User: The target is phosphotriesterase from Burkholderiaceae.

Target sequence: MGSIKLHGWDKKPRTPIRSLKVGDIFLMALSESSYAVGRILSKLDIGHGVEFFDLNLSEHEVAAGQIENAEMLAGPVIVDSYWVFDRKPDCDWRIVGHESGFSPSEGVNAYFSYGGAQYWKIDLFGNQVEISKREAEELPPYTPQRDAQIKKWLTPLLKKQ

Starting nanobody, numbered sequentially along its chain: QVQLVESGGGLVQPGGSLRLSCVASGFTFDDVVDNWFRQAPGKEREFVAGVNAKDGDIYYADSVKGRFTVSRDDAKNTVYLQMNSLKPEDTGVYYCKRIYKDIGLSLWGQGTQVTVSS

Backbone model:
């Protein structure tokens, strides 16, 4: 069980990908008045694995207790972390804190698929096993997502009324 | 708000037919995979049939090939399972499962009972 320390929205307006850490807490601007909250789970060769909490904030302020009490809404997914945290040409995602002692290797069970002549499933830590094409059809592709793709599914998922 | 609802199950004699429907609600994506599974009492859920909406690939379990047909109606956000030549061993609760491939989210419906008995 980790402890969450928050530094807030303004301190790190951008973060180079080499500085991203497992357990980092981020906010993602959905609009001027709507922010999603997530956590970095792993580093991969194509980006970072992340998860999103069931929180939709009206401001870019979050308390550790909100995160600690929140359920996971979505993920794991792979994010183009260079695009969203460092380059940021059309989006605003920021690291706002870090959870010390966080270890995702336990309890996280997500797979992604890739292939052509043969098909593989790969977890958030790079472990892979050969699978059939039918099995690969049931898994998300091993490709990173950017802001627009994530907003397309995340925004309606957060609007459960 | 995001959910799958199955319908079309019932009691039928061996050799009969049923058509199951699974209606998806909530947000829509083109890159989904819709599968049918079934579960007989005391057994694990087993794959029956599936369709990849993006590329159109269709898959069947060996036990149902030639008898069952999976299809989609994109305008109604619905997937169907046409079951012909039903056998007692096809008895079980039939579930639809939708995988939203962009988000790694899998959703299950609540299931619909299919009973094939003489």
């Amino acid at each position: 069980m980790g402890s969450i320390k928050l530094h807030g929205w303004d301190k790190k307006p951008r973060t180079p990908i080499r500085s991203l850490k497992v357990g980092d807490i981020f906010l993602m601007a959905l609009s001027e008045s709507s922010y999603a909250v997530g956590r970095i789970l792993s580093k991969l060769d194509i980006g970072h694995g992340v998860e999103f909490f069931d929180l939709n904030l009206s401001e870019h302020e979050v308390a550790a207790g909100q995160i600690e009490n929140a359920e996971m809404l979505a993920g794991p997914v792979i994010v183009d972390s260079y695009w969203v945290f460092d380059r940021k040409p059309d989006c605003d995602w920021r690291i706002v804190g870090h959870e010390s002692g966080f270890s995702p290797s336990e309890g996280v069970n997500a797979y992604f698929s890739y292939g052509g002549a043969q098909y593989w499933k790969i977890d958030l830590f790079g472990n892979q096993v050969e699978i059939s094409k039918r099995e690969a059809e049931e898994l998300p592709p091993y490709t990173p997502q950017r802001d627009a793709q994530i907003k397309k599914w995340l925004t309606p998922l957060l609007k459960k009324q | 708000q995001v959910q799958l609802v199955e319908s079309g199950g019932g009691l039928v004699q061996p050799g009969g037919s049923l058509r199951l429907s699974c209606v998806a609600s909530g947000f829509t994506f083109d890159d989904v995979v819709d599968n049918w599974f079934r579960q007989a009492p005391g057994k694990e859920r087993e794959f029956v049939a599936g369709v990849n909406a993006k590329d159109g690939d269709i898959y069947y379990a060996d036990s149902v090939k030639g008898r069952f047909t999976v299809s989609r109606d994109d305008a109604k956000n619905t997937v169907y399972l046409q079951m012909n030549s039903l056998k007692p061993e096809d008895t079980g609760v039939y579930y639809c499962k939708r995988i939203y491939k962009d988000i790694g989210l899998s959703l299950w419906g609540q299931g619909t009972q299919v009973t094939v008995s003489s």

Advisor: All structures here, and all verdicts on binding, are computed rather than measured.

User: What does Y59S/G104L do? Binder Y59 rests against target R134 and E137, while G104 grazes target P140.

Advisor: It is predicted to bind far worse than the start, which remains the running best. No reliable pose emerges. Losing the aromatic ring or crowding position 104 could be responsible.

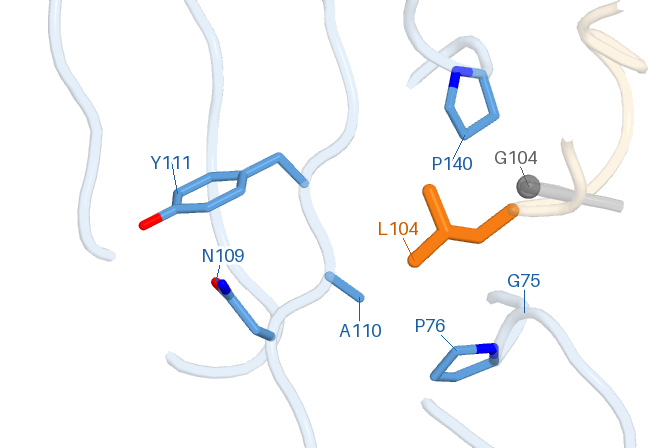
G104L near target G75, Y111 and P140, with the old side chain gray, the new orange and target residues blue. Each close-up shows one of several predicted models, with close polar atoms joined by dashes; the text follows the consensus of the predictions, so the two can differ.

User: And Y59W/G104V, at the same two contacts?

Advisor: This is expected to be a weaker binder than the start, and its placement is uncertain. Both replacements add bulk, which may not fit.

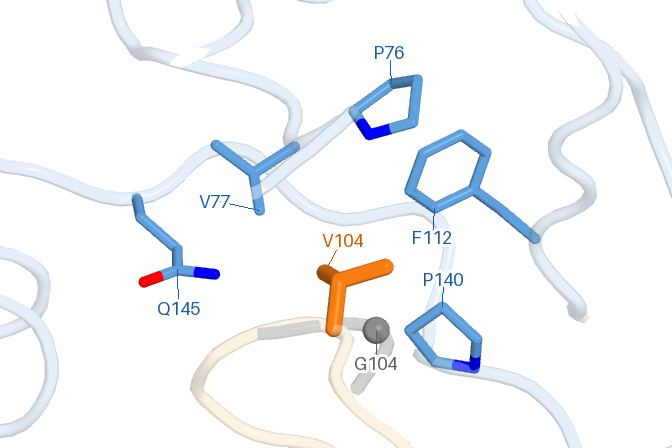
G104V laid onto the earlier pose, near target V77, F112 and P140.

User: What about D57G/I103V? Binder D57 forms a salt bridge with target K133 but lies near the like-charged E137, and I103 touches target W153.

Advisor: Predicted binding is about the same, so the start stays. G57 has no steady contact, while V103 still reaches W153. The pose shifts, trading several polar contacts for new ones at target E138 and L139, which may compensate.

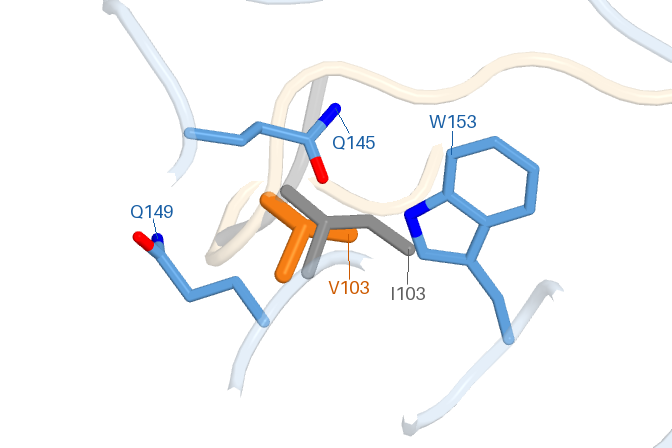
I103V near target Q145, Q149 and W153, with the old binder laid onto the new pose.

User: How does F29S/D102L fare? Binder F29 touches target W153, and the D102 backbone hydrogen-bonds to target Q145.

Advisor: No real change in binding is expected, and neither mutation is kept. S29 loses its contact. L102 retains the backbone bond and lies against target P141, Q145 and W153, but binder K97 loses its salt bridge to target E138. Gains and losses plausibly cancel.

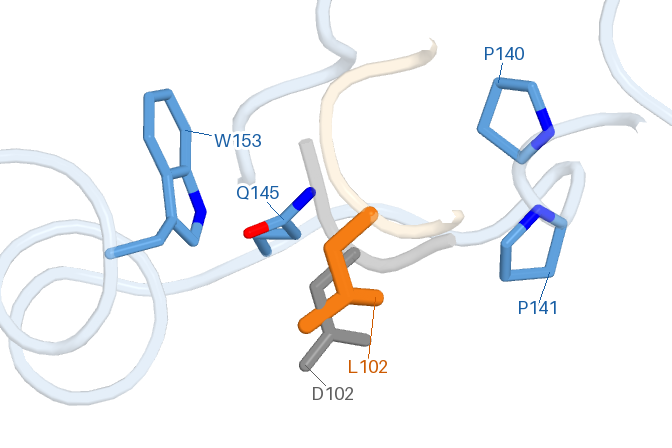
D102L beside target P141, Q145 and W153.

User: And F27L/D57S? Binder F27 leans on target P156 and L157, and D57 pairs with target K133.

Advisor: It is predicted to bind about as well, leaving the running best unchanged. L27 keeps both hydrophobic contacts, while S57 has no lasting partner. Relief from repulsion by target E137 may offset the lost salt bridge.

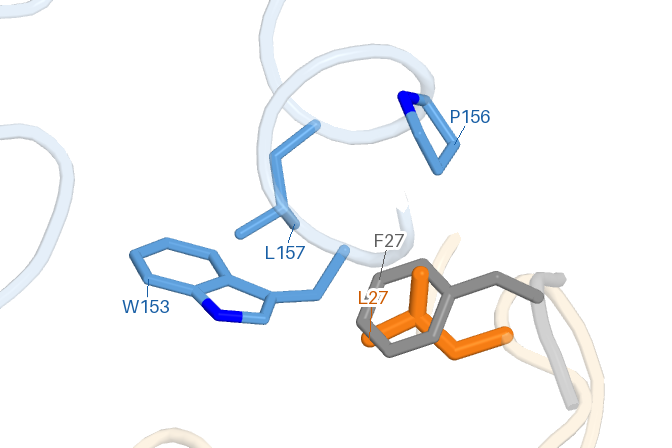
F27L beside target W153, P156 and L157.

User: What about I103L/G104A in CDR3? I103 contacts target W153, and G104 only brushes target P140.

Advisor: This design is predicted to bind far better and becomes the running best. In a shifted pose, L103 meets target K152 and W153 and hydrogen-bonds through its backbone to Q145. A104 sits against target P141 and Q145. Binder V2 gains target P156 and L157, and binder F27 replaces F29 on W153. Alanine's methyl may fill a small gap and steady the loop, though this comparison cannot separate the mutations.

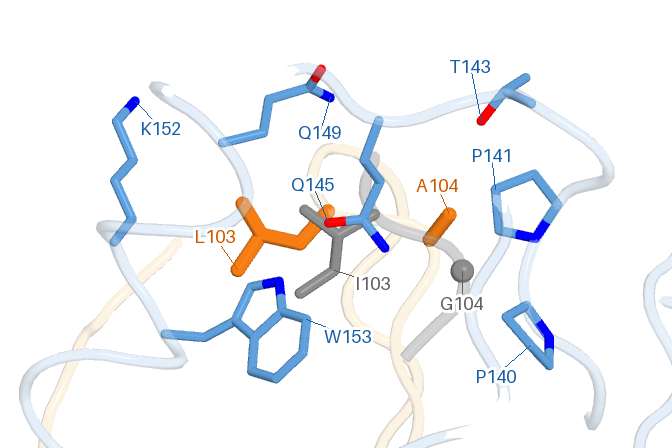
I103L/G104A near target P141, Q145, K152 and W153, with the old binder laid onto the new pose.

User: What does K101F/A104I do? Both binder residues touch target P141; K101 also forms a salt bridge with target E137, and A104 meets Q145.

Advisor: A much weaker binder is expected, with no dependable pose, so both are dropped. Phenylalanine cannot replace the charge pair, and isoleucine may overfill alanine's space.

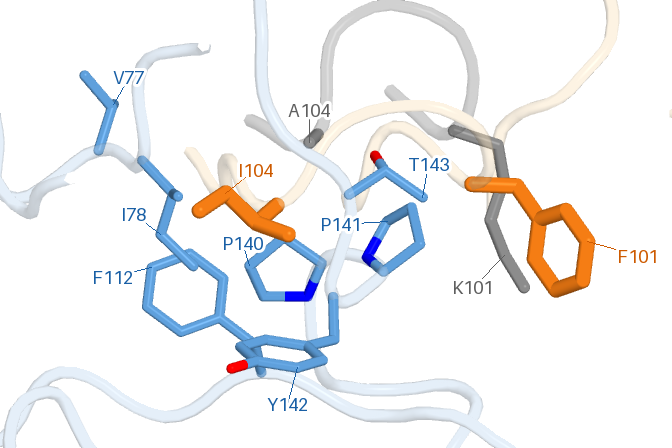
K101F/A104I laid onto the earlier pose, near target F112, P140 and P141.

User: And D55Q/Y59D in CDR2? D55 pairs with target K133 near E137, and Y59 covers target R134 and E137.

Advisor: It is predicted to bind far worse and is set aside. Its contacts are uncertain, but D59 removes the ring and may bring a repelling charge toward E137. Losing D55's salt bridge could also matter.

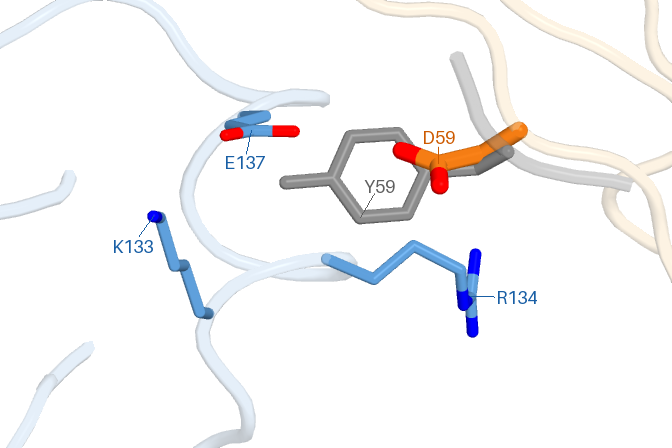
Y59D near target K133, R134 and E137.

User: How about V33I/N35Y in CDR1? V33 touches target E137, while N35 hydrogen-bonds to that residue's backbone and contacts target E138.

Advisor: Much weaker binding is predicted, so the running best stands. The nanobody finds no convincing placement, perhaps because larger side chains cannot fit against these glutamates.

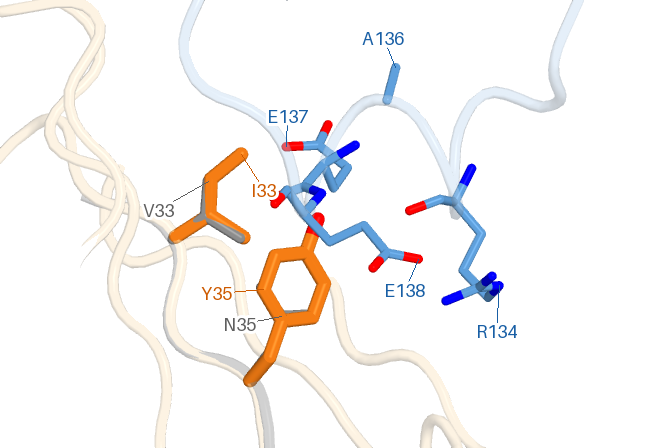
V33I/N35Y laid onto the earlier pose, near target R134, E137 and E138.

User: What about L103I/A104S? Binder L103 contacts target Q145, K152 and W153, and A104 touches target P141 and Q145.

Advisor: Expected binding holds about level, and L103 and A104 stay. I103 keeps W153 and the backbone bond to Q145, while S104 touches P141 and hydrogen-bonds to its backbone. This design differs from the start only by G104S, suggesting that a small side chain at 104 drives much of the earlier gain.

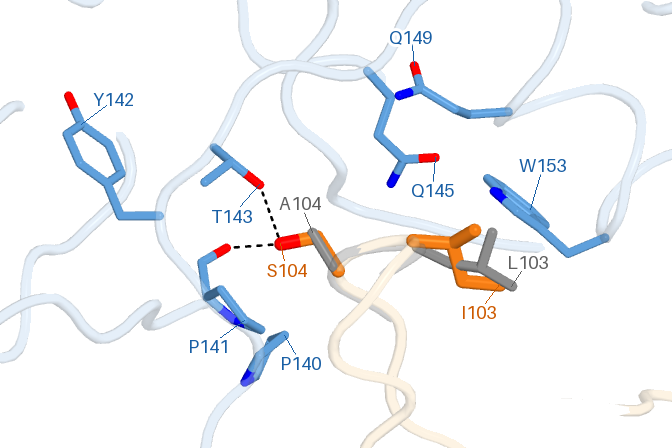
L103I/A104S beside target P141, Q145 and W153.

User: And F29V/D102E? Binder F29 now has no steady partner, and the D102 backbone hydrogen-bonds to target Q149.

Advisor: This is expected to be a stronger binder, and both mutations join the running best. V29 only skims target K152, as E102 does target Q145, Q149 and K152. A longer acidic side chain might favor the lysine, but such faint contacts do not explain the gain.

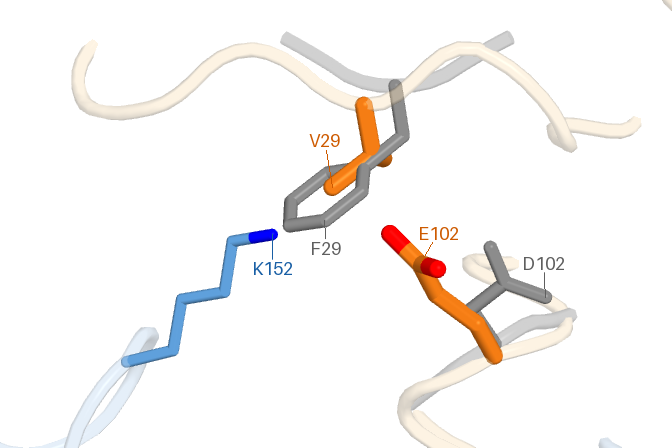
F29V/D102E near target K152.

User: What does E102L/A104G do? Binder E102 brushes target Q145, Q149 and K152, and A104 rests on target P141 and Q145.

Advisor: It is predicted to bind far worse and is discarded. L102 contacts target P141, Q145 and W153, but G104 hardly reaches target G75 and P140. The pose shifts, and binder F27 leaves W153. Since L102 was tolerated in an earlier pair, the missing methyl is the likelier cause.

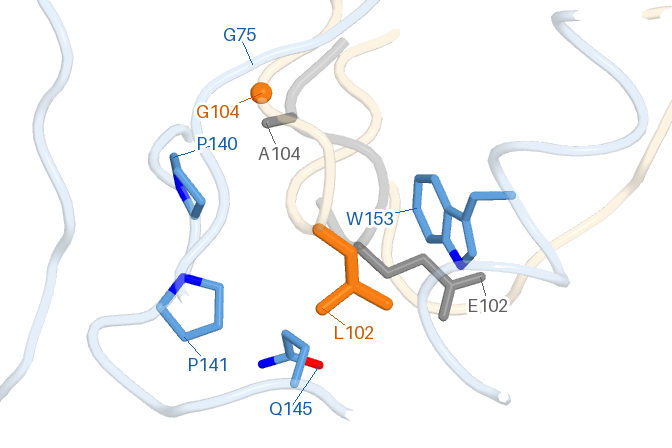
E102L/A104G near target P140, P141, Q145 and W153, with the old binder laid onto the new pose.

User: How does V29D/S106E fare? Binder V29 and S106 lightly touch target K152 and P140, respectively.

Advisor: The pair is predicted to bind better and is carried forward. D29 makes no persistent contact, while E106 settles against P140. Glutamate's longer side chain may help by reaching the proline ring, although D29 could contribute.

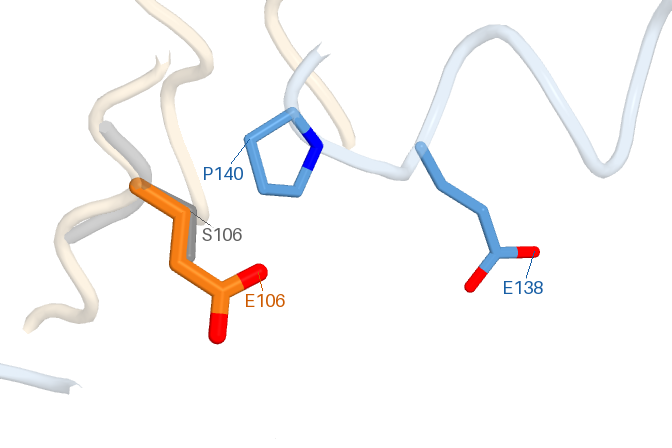
S106E beside target E138 and P140.

User: And I58T/E106S? Binder I58 has no steady target contact, and E106 lies against target P140.

Advisor: A weaker binder is expected, so neither is kept. T58 also lacks a partner, and S106 scarcely reaches P140. That again points to useful reach at 106, though I58T might disturb CDR2.

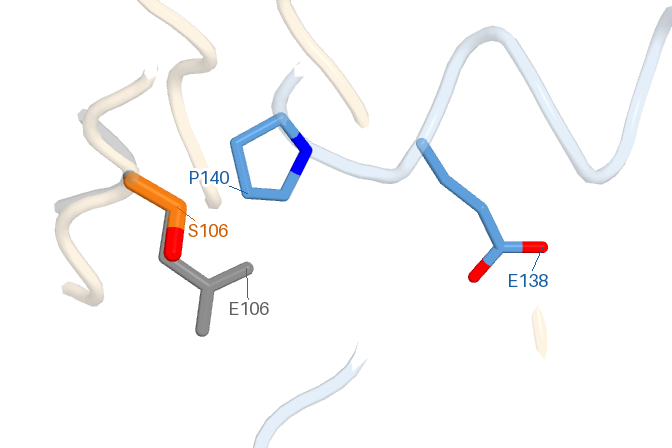
E106S beside target E138 and P140.

User: What about D55E/I99P? Binder D55 sits near the like-charged target E137, and I99 spans target E138, L139 and P140.

Advisor: This is predicted to bind far worse, without a trustworthy pose, and the running best holds. Proline may distort CDR3 and remove isoleucine's packing, while E55 retains the potentially repulsive charge.

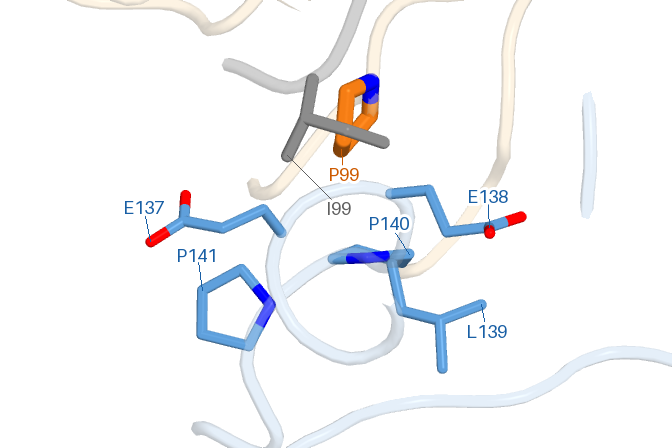
I99P laid onto the earlier pose, near target E138, L139 and P140.

User: And D57M/Y59D? Binder D57 pairs with target K133, and Y59 rests on target R134 and E137.

Advisor: It is expected to be a much weaker binder and is not adopted. M57 loses the salt bridge, and D59 touches only R134. Other designs tolerated losing D57, whereas every design replacing Y59 fared worse, so the missing tyrosine is the stronger suspect.

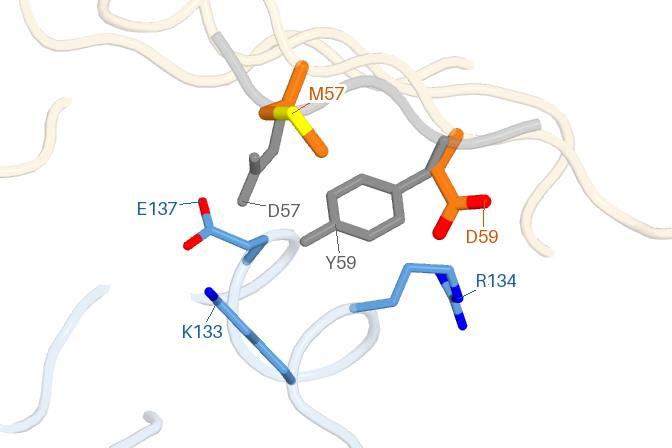
D57M/Y59D near target K133, R134 and E137.

User: Which design is best overall, and what does this target want?

Advisor: The best carries F29D/D102E/I103L/G104A/S106E and is predicted to bind far better than the start, with a confidently modelled interface.

Its sequence: QVQLVESGGGLVQPGGSLRLSCVASGFTDDDVVDNWFRQAPGKEREFVAGVNAKDGDIYYADSVKGRFTVSRDDAKNTVYLQMNSLKPEDTGVYYCKRIYKELALELWGQGTQVTVSS

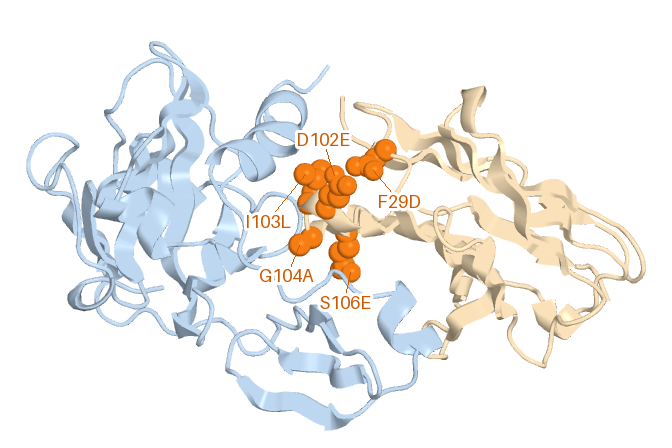
The final complex, with the target pale blue, the binder pale orange and side chains that differ from the start as orange spheres.

The predictions favor a CDR3 fitted closely to the target: alanine or serine at 104 against target P141, an aliphatic residue at 103 against target W153, and probably the reach of glutamate at 106 toward target P140. Binder F27 and L105 add packing on W153. D29 and E102 accompany gains, but their roles are unclear.

Around target R134, E137 and E138, the predictions favor keeping the binder's aromatic Y59, compact V33 and N35, hydrophobic I99 and positive K101, though each was changed only alongside another mutation. They disfavor glycine or bulky side chains at 104, aspartate at 59, proline at 99, and enlarging 33 and 35 together.